# Mutating a nanobody against an RIIa domain-containing protein

Target, an RIIa domain-containing protein from Oxymonadida (possibly a single domain of it): MDKGERIVLDERQKAQLEERSATMSEDYRRYVAEHPEIKQILSDFLCDVLTNKPEDVFQYGRDYFEAISKAYKEAT

Starting nanobody (both chains are numbered sequentially, without an antibody scheme): QVQLQESGGGLVQAGGSLRLSCAASGGSIAGFAMGWFRQAPGKEREFVAASSPFGGRTYYADSVRGRFTISRDNAKNTVYLEMNSLKPEDTAVYYCAALVALLGDPYRAEDYNFWGQGTQVTVSS

Predicted complex (target, then binder):
Amino acid sequence: MDKGERIVLDERQKAQLEERSATMSEDYRRYVAEHPEIKQILSDFLCDVLTNKPEDVFQYGRDYFEAISKAYKEAT
Amino acid sequence: QVQLQESGGGLVQAGGSLRLSCAASGGSIAGFAMGWFRQAPGKEREFVAASSPFGGRTYYADSVRGRFTISRDNAKNTVYLEMNSLKPEDTAVYYCAALVALLGDPYRAEDYNFWGQGTQVTVSS
Repeated sequence: MDKGERIVLDERQKAQLEERSATMSEDYRRYVAEHPEIKQILSDFLCDVLTNKPEDVFQYGRDYFEAISKAYKEAT
Repeated sequence: QVQLQESGGGLVQAGGSLRLSCAASGGSIAGFAMGWFRQAPGKEREFVAASSPFGGRTYYADSVRGRFTISRDNAKNTVYLEMNSLKPEDTAVYYCAALVALLGDPYRAEDYNFWGQGTQVTVSS
């Protein structure tokens, strides 16, 4: 007997949880694929930070995205 | 509006090296991913290399990986492509291009907003 009262999942309940987890993972993967800016943010900004190792990451991030904002205005 | 001008092309023997420069004016390159593309006669423009806005992330076509190096100097508003171990297959017009970071895929020529005029690189056997 366990140390308290717990709900023990049957095999059907376990299968249902596994299916939901797989569906959520597929949904997130599709969303990321449809939004290239997410991949670019994670790759480019993180690599820039880790390569340059600024002492003030917050100010660095401000400068980084401010530069992008100015470039966007230039292109539009 | 940013304007791009390539230089440094020319004729070189196979196995040789060249360094291309791309000078920008009319605006800063700091907010752009910068790329190099090339186009050989009768072929479509193809991706060569790209650099993230502050230079920490680089992208390369498989055909040039290990031989070409992209770099940038935002203070000089300039992008470079160092080309080593050149092959006749590298013969093309090389273009510098700027993509507003986060608005496109650095590999896709169609996503780039500004383009230079190109510089000819010819590699003789």

None of these binders was made or assayed, so every structure and binding effect below is a prediction.

## Step 1: p.Pro53Arg and p.Val100Phe

Together, p.Pro53Arg in CDR2 and p.Val100Phe in CDR3 ranked worse than the starting nanobody, which remained the reference, the design to beat. Binder Pro53 had rested on target Tyr64, and binder Val100 on target Ala71 and Tyr72. The variant could not be placed confidently. Either larger side chain may have crowded its site, but their effects could not be separated.

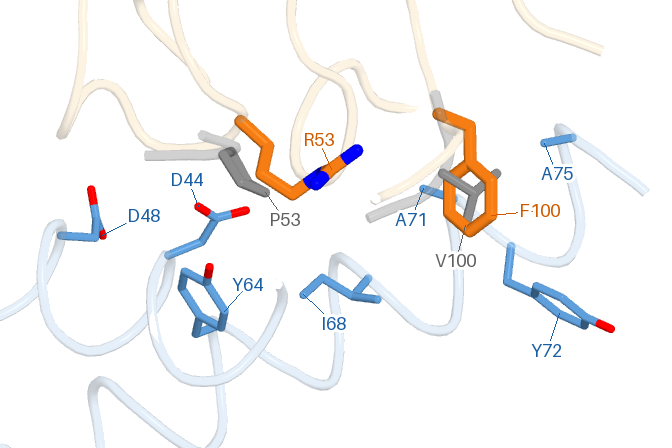
The p.Pro53Arg and p.Val100Phe sites, with old side chains gray, new ones orange, and target residues, including Tyr64, Ala71 and Tyr72, blue. Here and below, any dashes link polar atoms that lie close in one sampled model; some don't hold up in repeat predictions, and the text doesn't count them.

## Step 2: p.Phe32Tyr and p.Ala33Ile

The CDR1 pair p.Phe32Tyr and p.Ala33Ile came out ahead in the prediction and became the reference. Binder Phe32 had packed against target Ala71 and Glu74. Tyrosine kept the Ala71 contact and hydrogen-bonded to Glu74, whose carboxylate suits a hydroxyl partner. Binder Ile33 just grazed target Gln40 and Asp44, where alanine had made no lasting contact. The hydrogen bond was a plausible benefit, although neither mutation was tried alone.

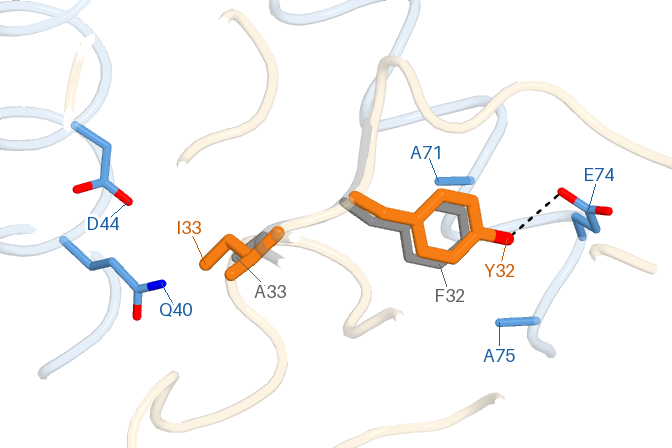
The p.Phe32Tyr and p.Ala33Ile sites with target Gln40, Asp44, Ala71 and Glu74.

## Step 3: p.Gly56Asp

With p.Gly56Asp in CDR2, the design fell far behind the reference in the prediction. The backbone of binder Gly56 had hydrogen-bonded to target Asp48 and Thr51; the variant had no reliable binding geometry. Glycine allows tight turns and close backbone approach, which a side chain could hinder. Repulsion from target Asp48 may have added to the cost.

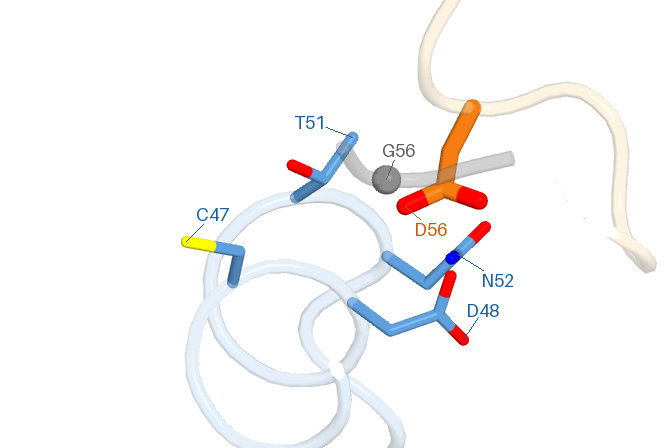
The p.Gly56Asp site beside target Asp48 and Thr51.

## Step 4: p.Phe54Pro and p.Leu102Pro

Combining p.Phe54Pro in CDR2 with p.Leu102Pro in CDR3 ranked far worse. Binder Phe54 had made backbone hydrogen bonds to target Asp48 and Asn52 and lain against Asp48, Tyr60, Asp63 and Tyr64. Binder Leu102 had touched target Ile41. No dependable complex emerged. Proline lacks a backbone NH and restricts loop shape, so either substitution could have been disruptive.

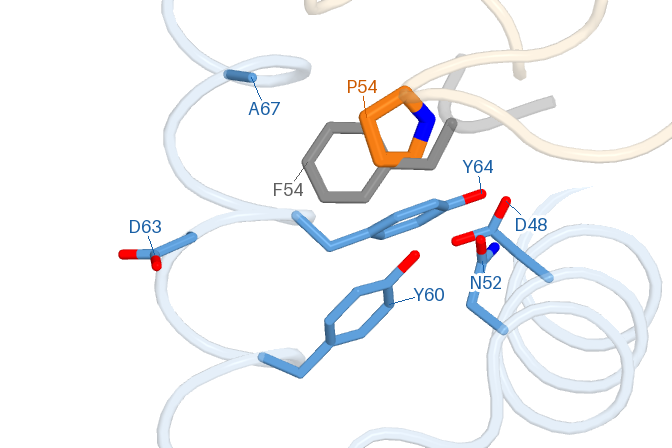
The p.Phe54Pro site with target Asp48, Asn52, Tyr60 and Tyr64.

## Step 5: p.Leu102Val

The CDR3 mutation p.Leu102Val ranked better and was carried forward into a new reference. Where leucine had packed only against target Ile41, valine also reached target Tyr72. The shorter, branched side chain probably sat more snugly between these hydrophobic residues. Elsewhere, binder Asn113 regained contact with target Ala75, while binder Ala101 eased away from target Ile68.

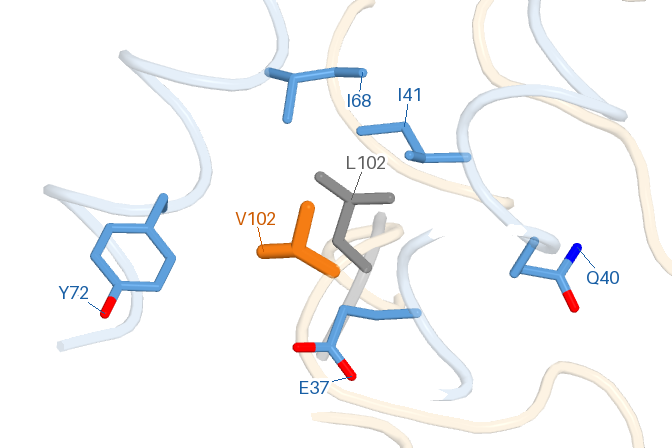
The p.Leu102Val site with target Ile41, Ile68 and Tyr72.

## Step 6: p.Ala101Tyr

Next door in CDR3, p.Ala101Tyr came out behind in the prediction. Binder Ala101 had only brushed target Gln40 and Ile68. Tyrosine packed against target Gln40, Ile41, Asp44 and Ile68, hydrogen-bonding to Asp44 and the Gln40 backbone. However, binder Ser52 and Pro53 lost packing, and the backbone bond from binder Phe54 to target Asp48 disappeared. The added bulk apparently came at the expense of CDR2.

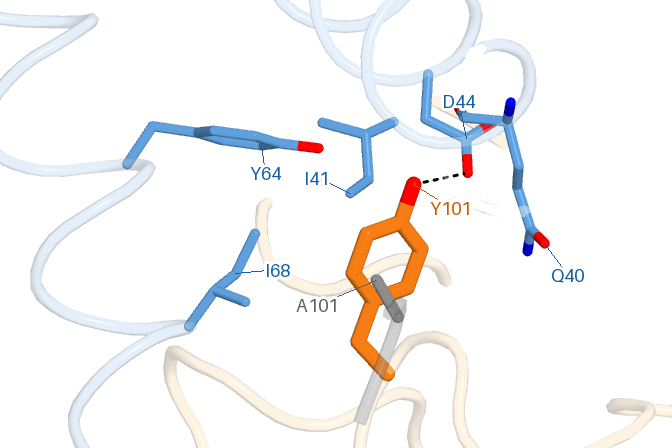
The p.Ala101Tyr site among target Gln40, Ile41, Asp44 and Ile68.

## Step 7: p.Gly56Thr

The p.Gly56Thr variant ranked far worse than the reference. In place of the CDR2 glycine's backbone bonds to target Asp48 and Thr51, there was no trustworthy arrangement to inspect. Threonine is neutral, so charge alone could not account for the sensitivity of this position; space or backbone shape seemed more likely.

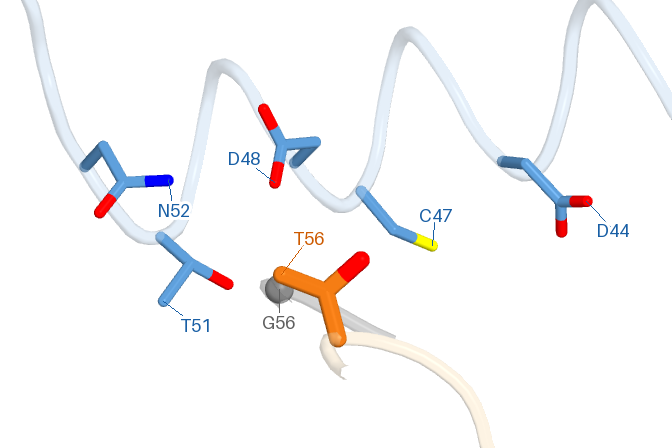
The p.Gly56Thr site near target Cys47, Asp48 and Thr51.

## Step 8: p.Gly56Pro

At the same position, p.Gly56Pro left the design far behind in the prediction. Proline packed against target Asp48, Thr51 and Asn52 but made none of glycine's backbone hydrogen bonds. Binder Ser52 also lost its bond to target Asp48 and its contact with Asp44. The new packing appeared to be a poor substitute for this polar network.

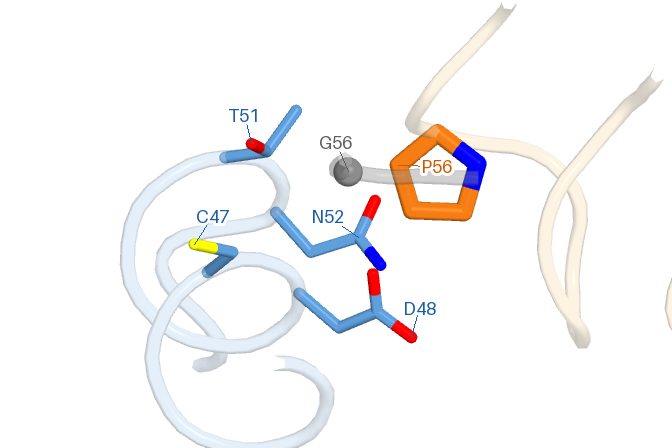
The p.Gly56Pro site with target Asp48, Thr51 and Asn52.

## Step 9: p.Ser52Gly and p.Phe54Pro

The CDR2 mutations p.Ser52Gly and p.Phe54Pro together ranked far worse. Binder Ser52 had touched target Asp44 and hydrogen-bonded to Asp48, whereas glycine held no stable contact. Binder Pro54 retained only the packing on target Tyr64. Backbone bonds from binder Gly55 and Gly56 to target Asp48 and Thr51, respectively, also vanished. Removing a hydroxyl and a backbone NH together probably loosened the whole turn.

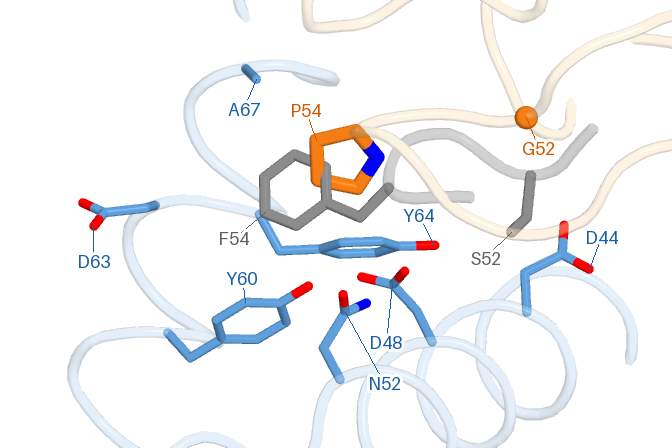
The p.Ser52Gly and p.Phe54Pro sites with target Asp44, Asp48, Asn52 and Tyr64.

## Step 10: p.Gly31Ser and p.Arg57Lys

Pairing p.Gly31Ser in CDR1 with p.Arg57Lys in CDR2 put the design far behind in the prediction. Binder Gly31 had skimmed target Ala67, Ile68 and Ala71. Binder Arg57 had hydrogen-bonded to target Ser43, packed on Asp44 and Cys47, and formed a salt bridge with Asp44. The variant's placement was uncertain. Lysine keeps the charge but lacks arginine's broad hydrogen-bonding group, while serine adds bulk; either could have mattered.

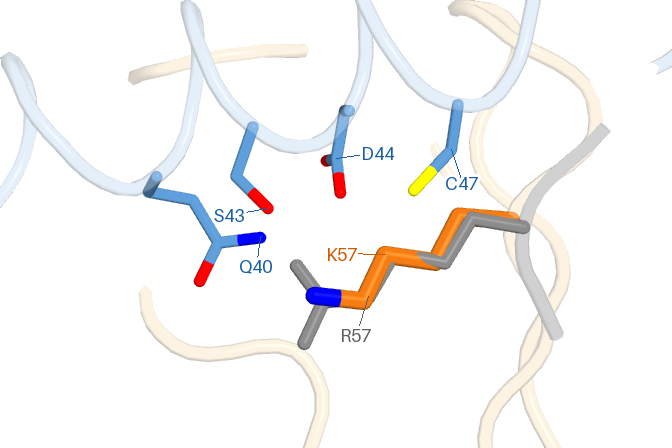
The p.Arg57Lys site with target Ser43, Asp44 and Cys47, the variant overlaid on the earlier design's pose.

## Step 11: p.Gly31Leu

Introduced alone, p.Gly31Leu ranked far worse. Glycine's light contact with target Ala67, Ile68 and Ala71 might have looked like a hydrophobic patch waiting to be filled, yet leucine yielded no convincing complex. CDR1 may already have lain too close to this helix to admit it.

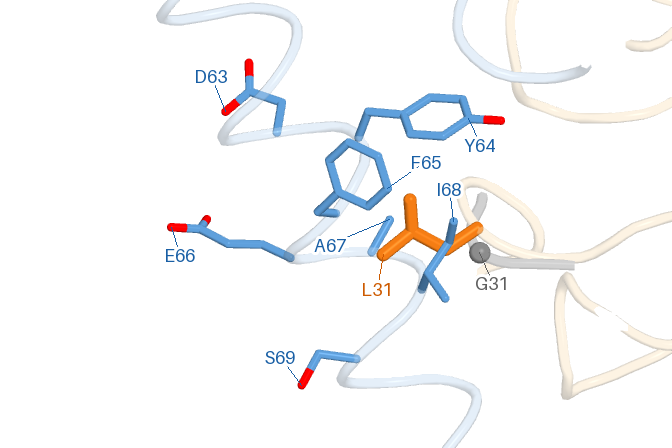
The p.Gly31Leu site near target Tyr64, Ala67 and Ile68, the variant superimposed on the earlier design's pose.

## Step 12: p.Gly31Val

A smaller substitution, p.Gly31Val, also came out far behind in the prediction. Its position against the target could not be established. Valine branches close to the backbone, so it could have crowded target Ala67, Ile68 and Ala71 or resisted a loop shape open to glycine.

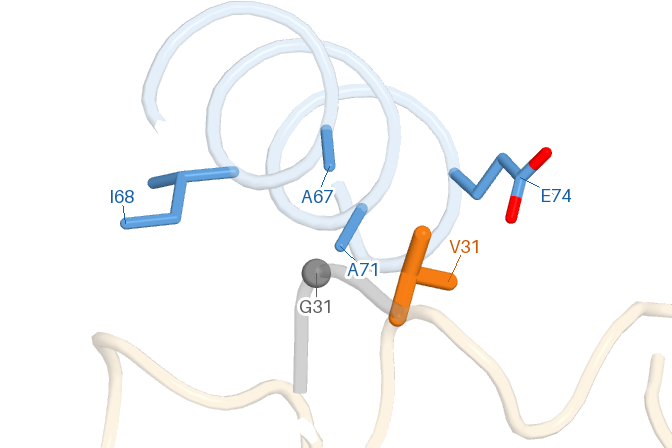
The p.Gly31Val site facing target Ala67, Ile68 and Ala71.

## Step 13: p.Pro53Ala

In CDR2, p.Pro53Ala ranked worse than the reference. Proline had packed against target Tyr64 and Ile68, and alanine kept only Tyr64. Binder Ala101 picked up contact with target Ile68, evidently without making up the difference. The proline ring probably supplied both a compact hydrophobic surface and useful stiffness in the turn.

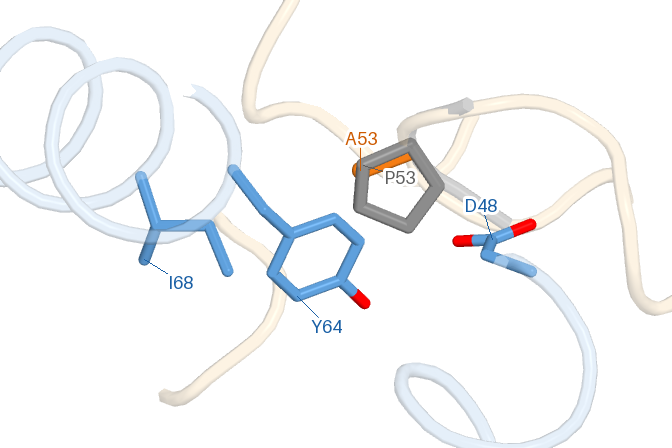
The p.Pro53Ala site with target Tyr64 and Ile68.

## Step 14: p.Ala101Leu

The prediction placed p.Ala101Leu behind the reference. Unlike the lightly touching CDR3 alanine, leucine packed against target Gln40, Ile41 and Asp44. Meanwhile, the backbone of binder Phe54 lost its bonds to target Asp48 and Asn52, and that of binder Gly55 its bond to Asp48. As with tyrosine, a larger residue here seemed to push CDR2 out of position.

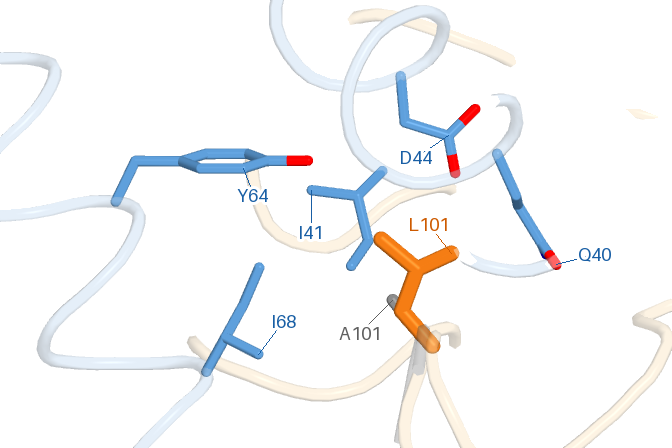
The p.Ala101Leu site with target Gln40, Ile41 and Asp44.

## Step 15: p.Ser52Met and p.Tyr59Pro

The design carrying p.Ser52Met and p.Tyr59Pro, both in CDR2, ranked far worse. Binder Ser52 and Tyr59 had hydrogen-bonded to target Asp48 and Asp44, respectively, and neither replacement stayed in contact with the target. The binder's N-terminus also let go of target Glu74. Losing both hydroxyls likely weakened the predicted hold on the aspartates, though each mutation's share was unknown.

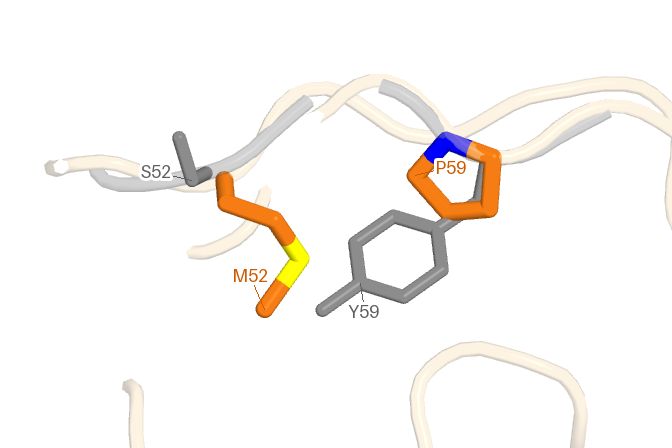
The p.Ser52Met and p.Tyr59Pro sites, with the old binder laid onto the new pose and no target residue near enough to draw.

## Step 16: p.Gly31Met

With p.Gly31Met, the design came out far behind in the prediction and had no well-defined docking position. Methionine is flexible and unbranched, so the difficulty where CDR1 passed target Ala67, Ile68 and Ala71 was unlikely to stem from branching alone.

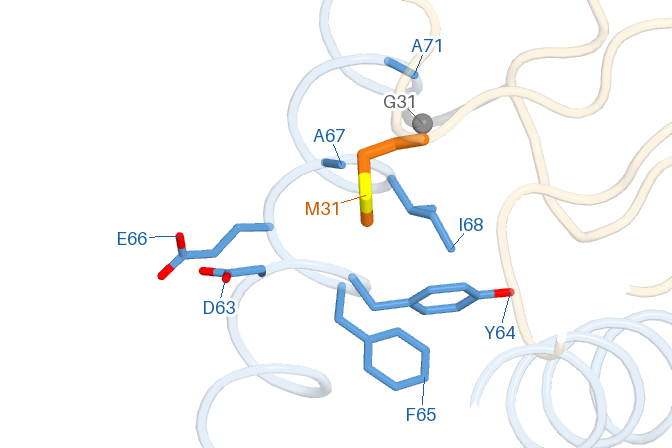
The p.Gly31Met site beside target Ala67, Ile68 and Ala71, the variant placed on the earlier design's pose.

## Step 17: p.Gly31Tyr

The aromatic substitution p.Gly31Tyr ranked far worse, again without a credible model of the complex. Every side chain tried alone in place of this CDR1 glycine had fared similarly. That suggested too little room against the target helix, or a backbone conformation that needed glycine.

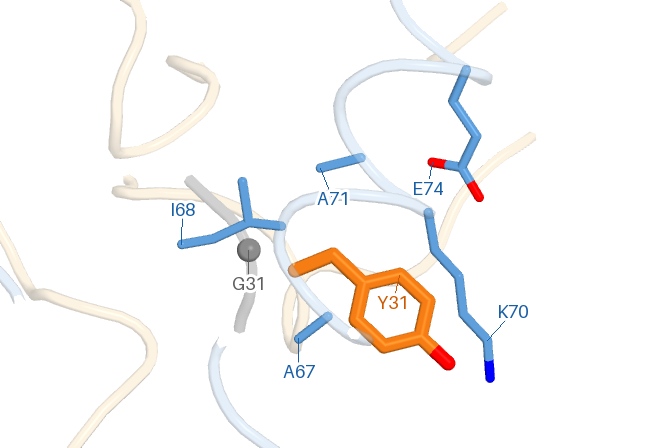
The p.Gly31Tyr site with target Ala67, Ile68, Lys70 and Ala71.

## Step 18: p.Phe54Glu

The CDR2 mutation p.Phe54Glu came out ahead in the prediction and was kept. Glutamate preserved the backbone bonds to target Asp48 and Asn52 and the packing on Asp48 and Tyr64, but gave up phenylalanine's contacts with Tyr60 and Asp63. Binder Ala101 settled against target Ile68. The aromatic ring was apparently dispensable, although the contacts did not explain why a negative charge helped near target aspartates.

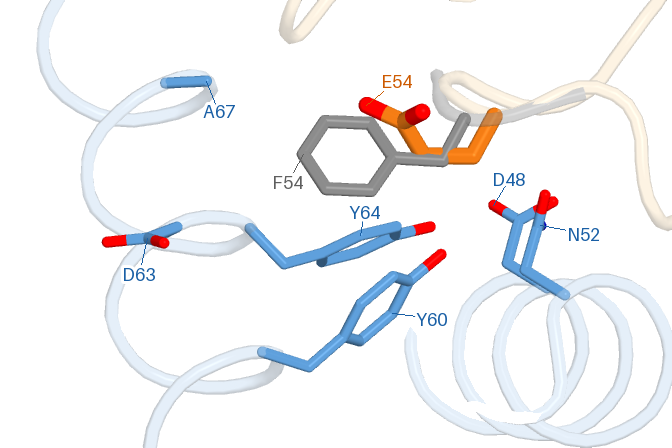
The p.Phe54Glu site with target Asp48, Asn52, Tyr60, Asp63 and Tyr64.

## The final design

The best design combined p.Phe32Tyr, p.Ala33Ile, p.Phe54Glu and p.Leu102Val. It ranked far better than the starting nanobody, and its interface was predicted with confidence.

Final sequence: QVQLQESGGGLVQAGGSLRLSCAASGGSIAGYIMGWFRQAPGKEREFVAASSPEGGRTYYADSVRGRFTISRDNAKNTVYLEMNSLKPEDTAVYYCAALVAVLGDPYRAEDYNFWGQGTQVTVSS

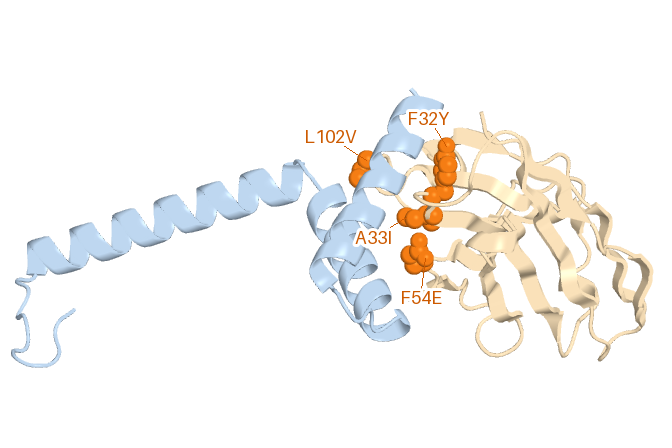
The whole final complex, with the target pale blue, the binder pale orange, and side chains that differ from the start as orange spheres.

## What this target wants from a binder

The predictions favored a CDR2 turn rich in hydrogen-bond donors. Target Asp48 was its focus, bonding to binder Ser52 and the backbone of binder residues 54 to 56. Binder Arg57 and Tyr59 extended the network to target Ser43 and Asp44, while binder Pro53 covered target Tyr64. At binder position 54, an intact backbone NH seemed more important than an aromatic ring.

Against the hydrophobic patch of target Ile41, Ile68, Ala71 and Tyr72, the favored designs placed compact nonpolar residues, binder Val100, Ala101 and Val102, with Leu103 alongside. In CDR1, they carried Tyr32, bonded to target Glu74, together with Ile33.

The predictions argued against replacing binder Gly31 or Gly56, enlarging Ala101, trimming Pro53, or combining mutations that stripped donors from CDR2. Extra local contacts did not pay when the hydrogen bonds around target Asp48 were lost in exchange.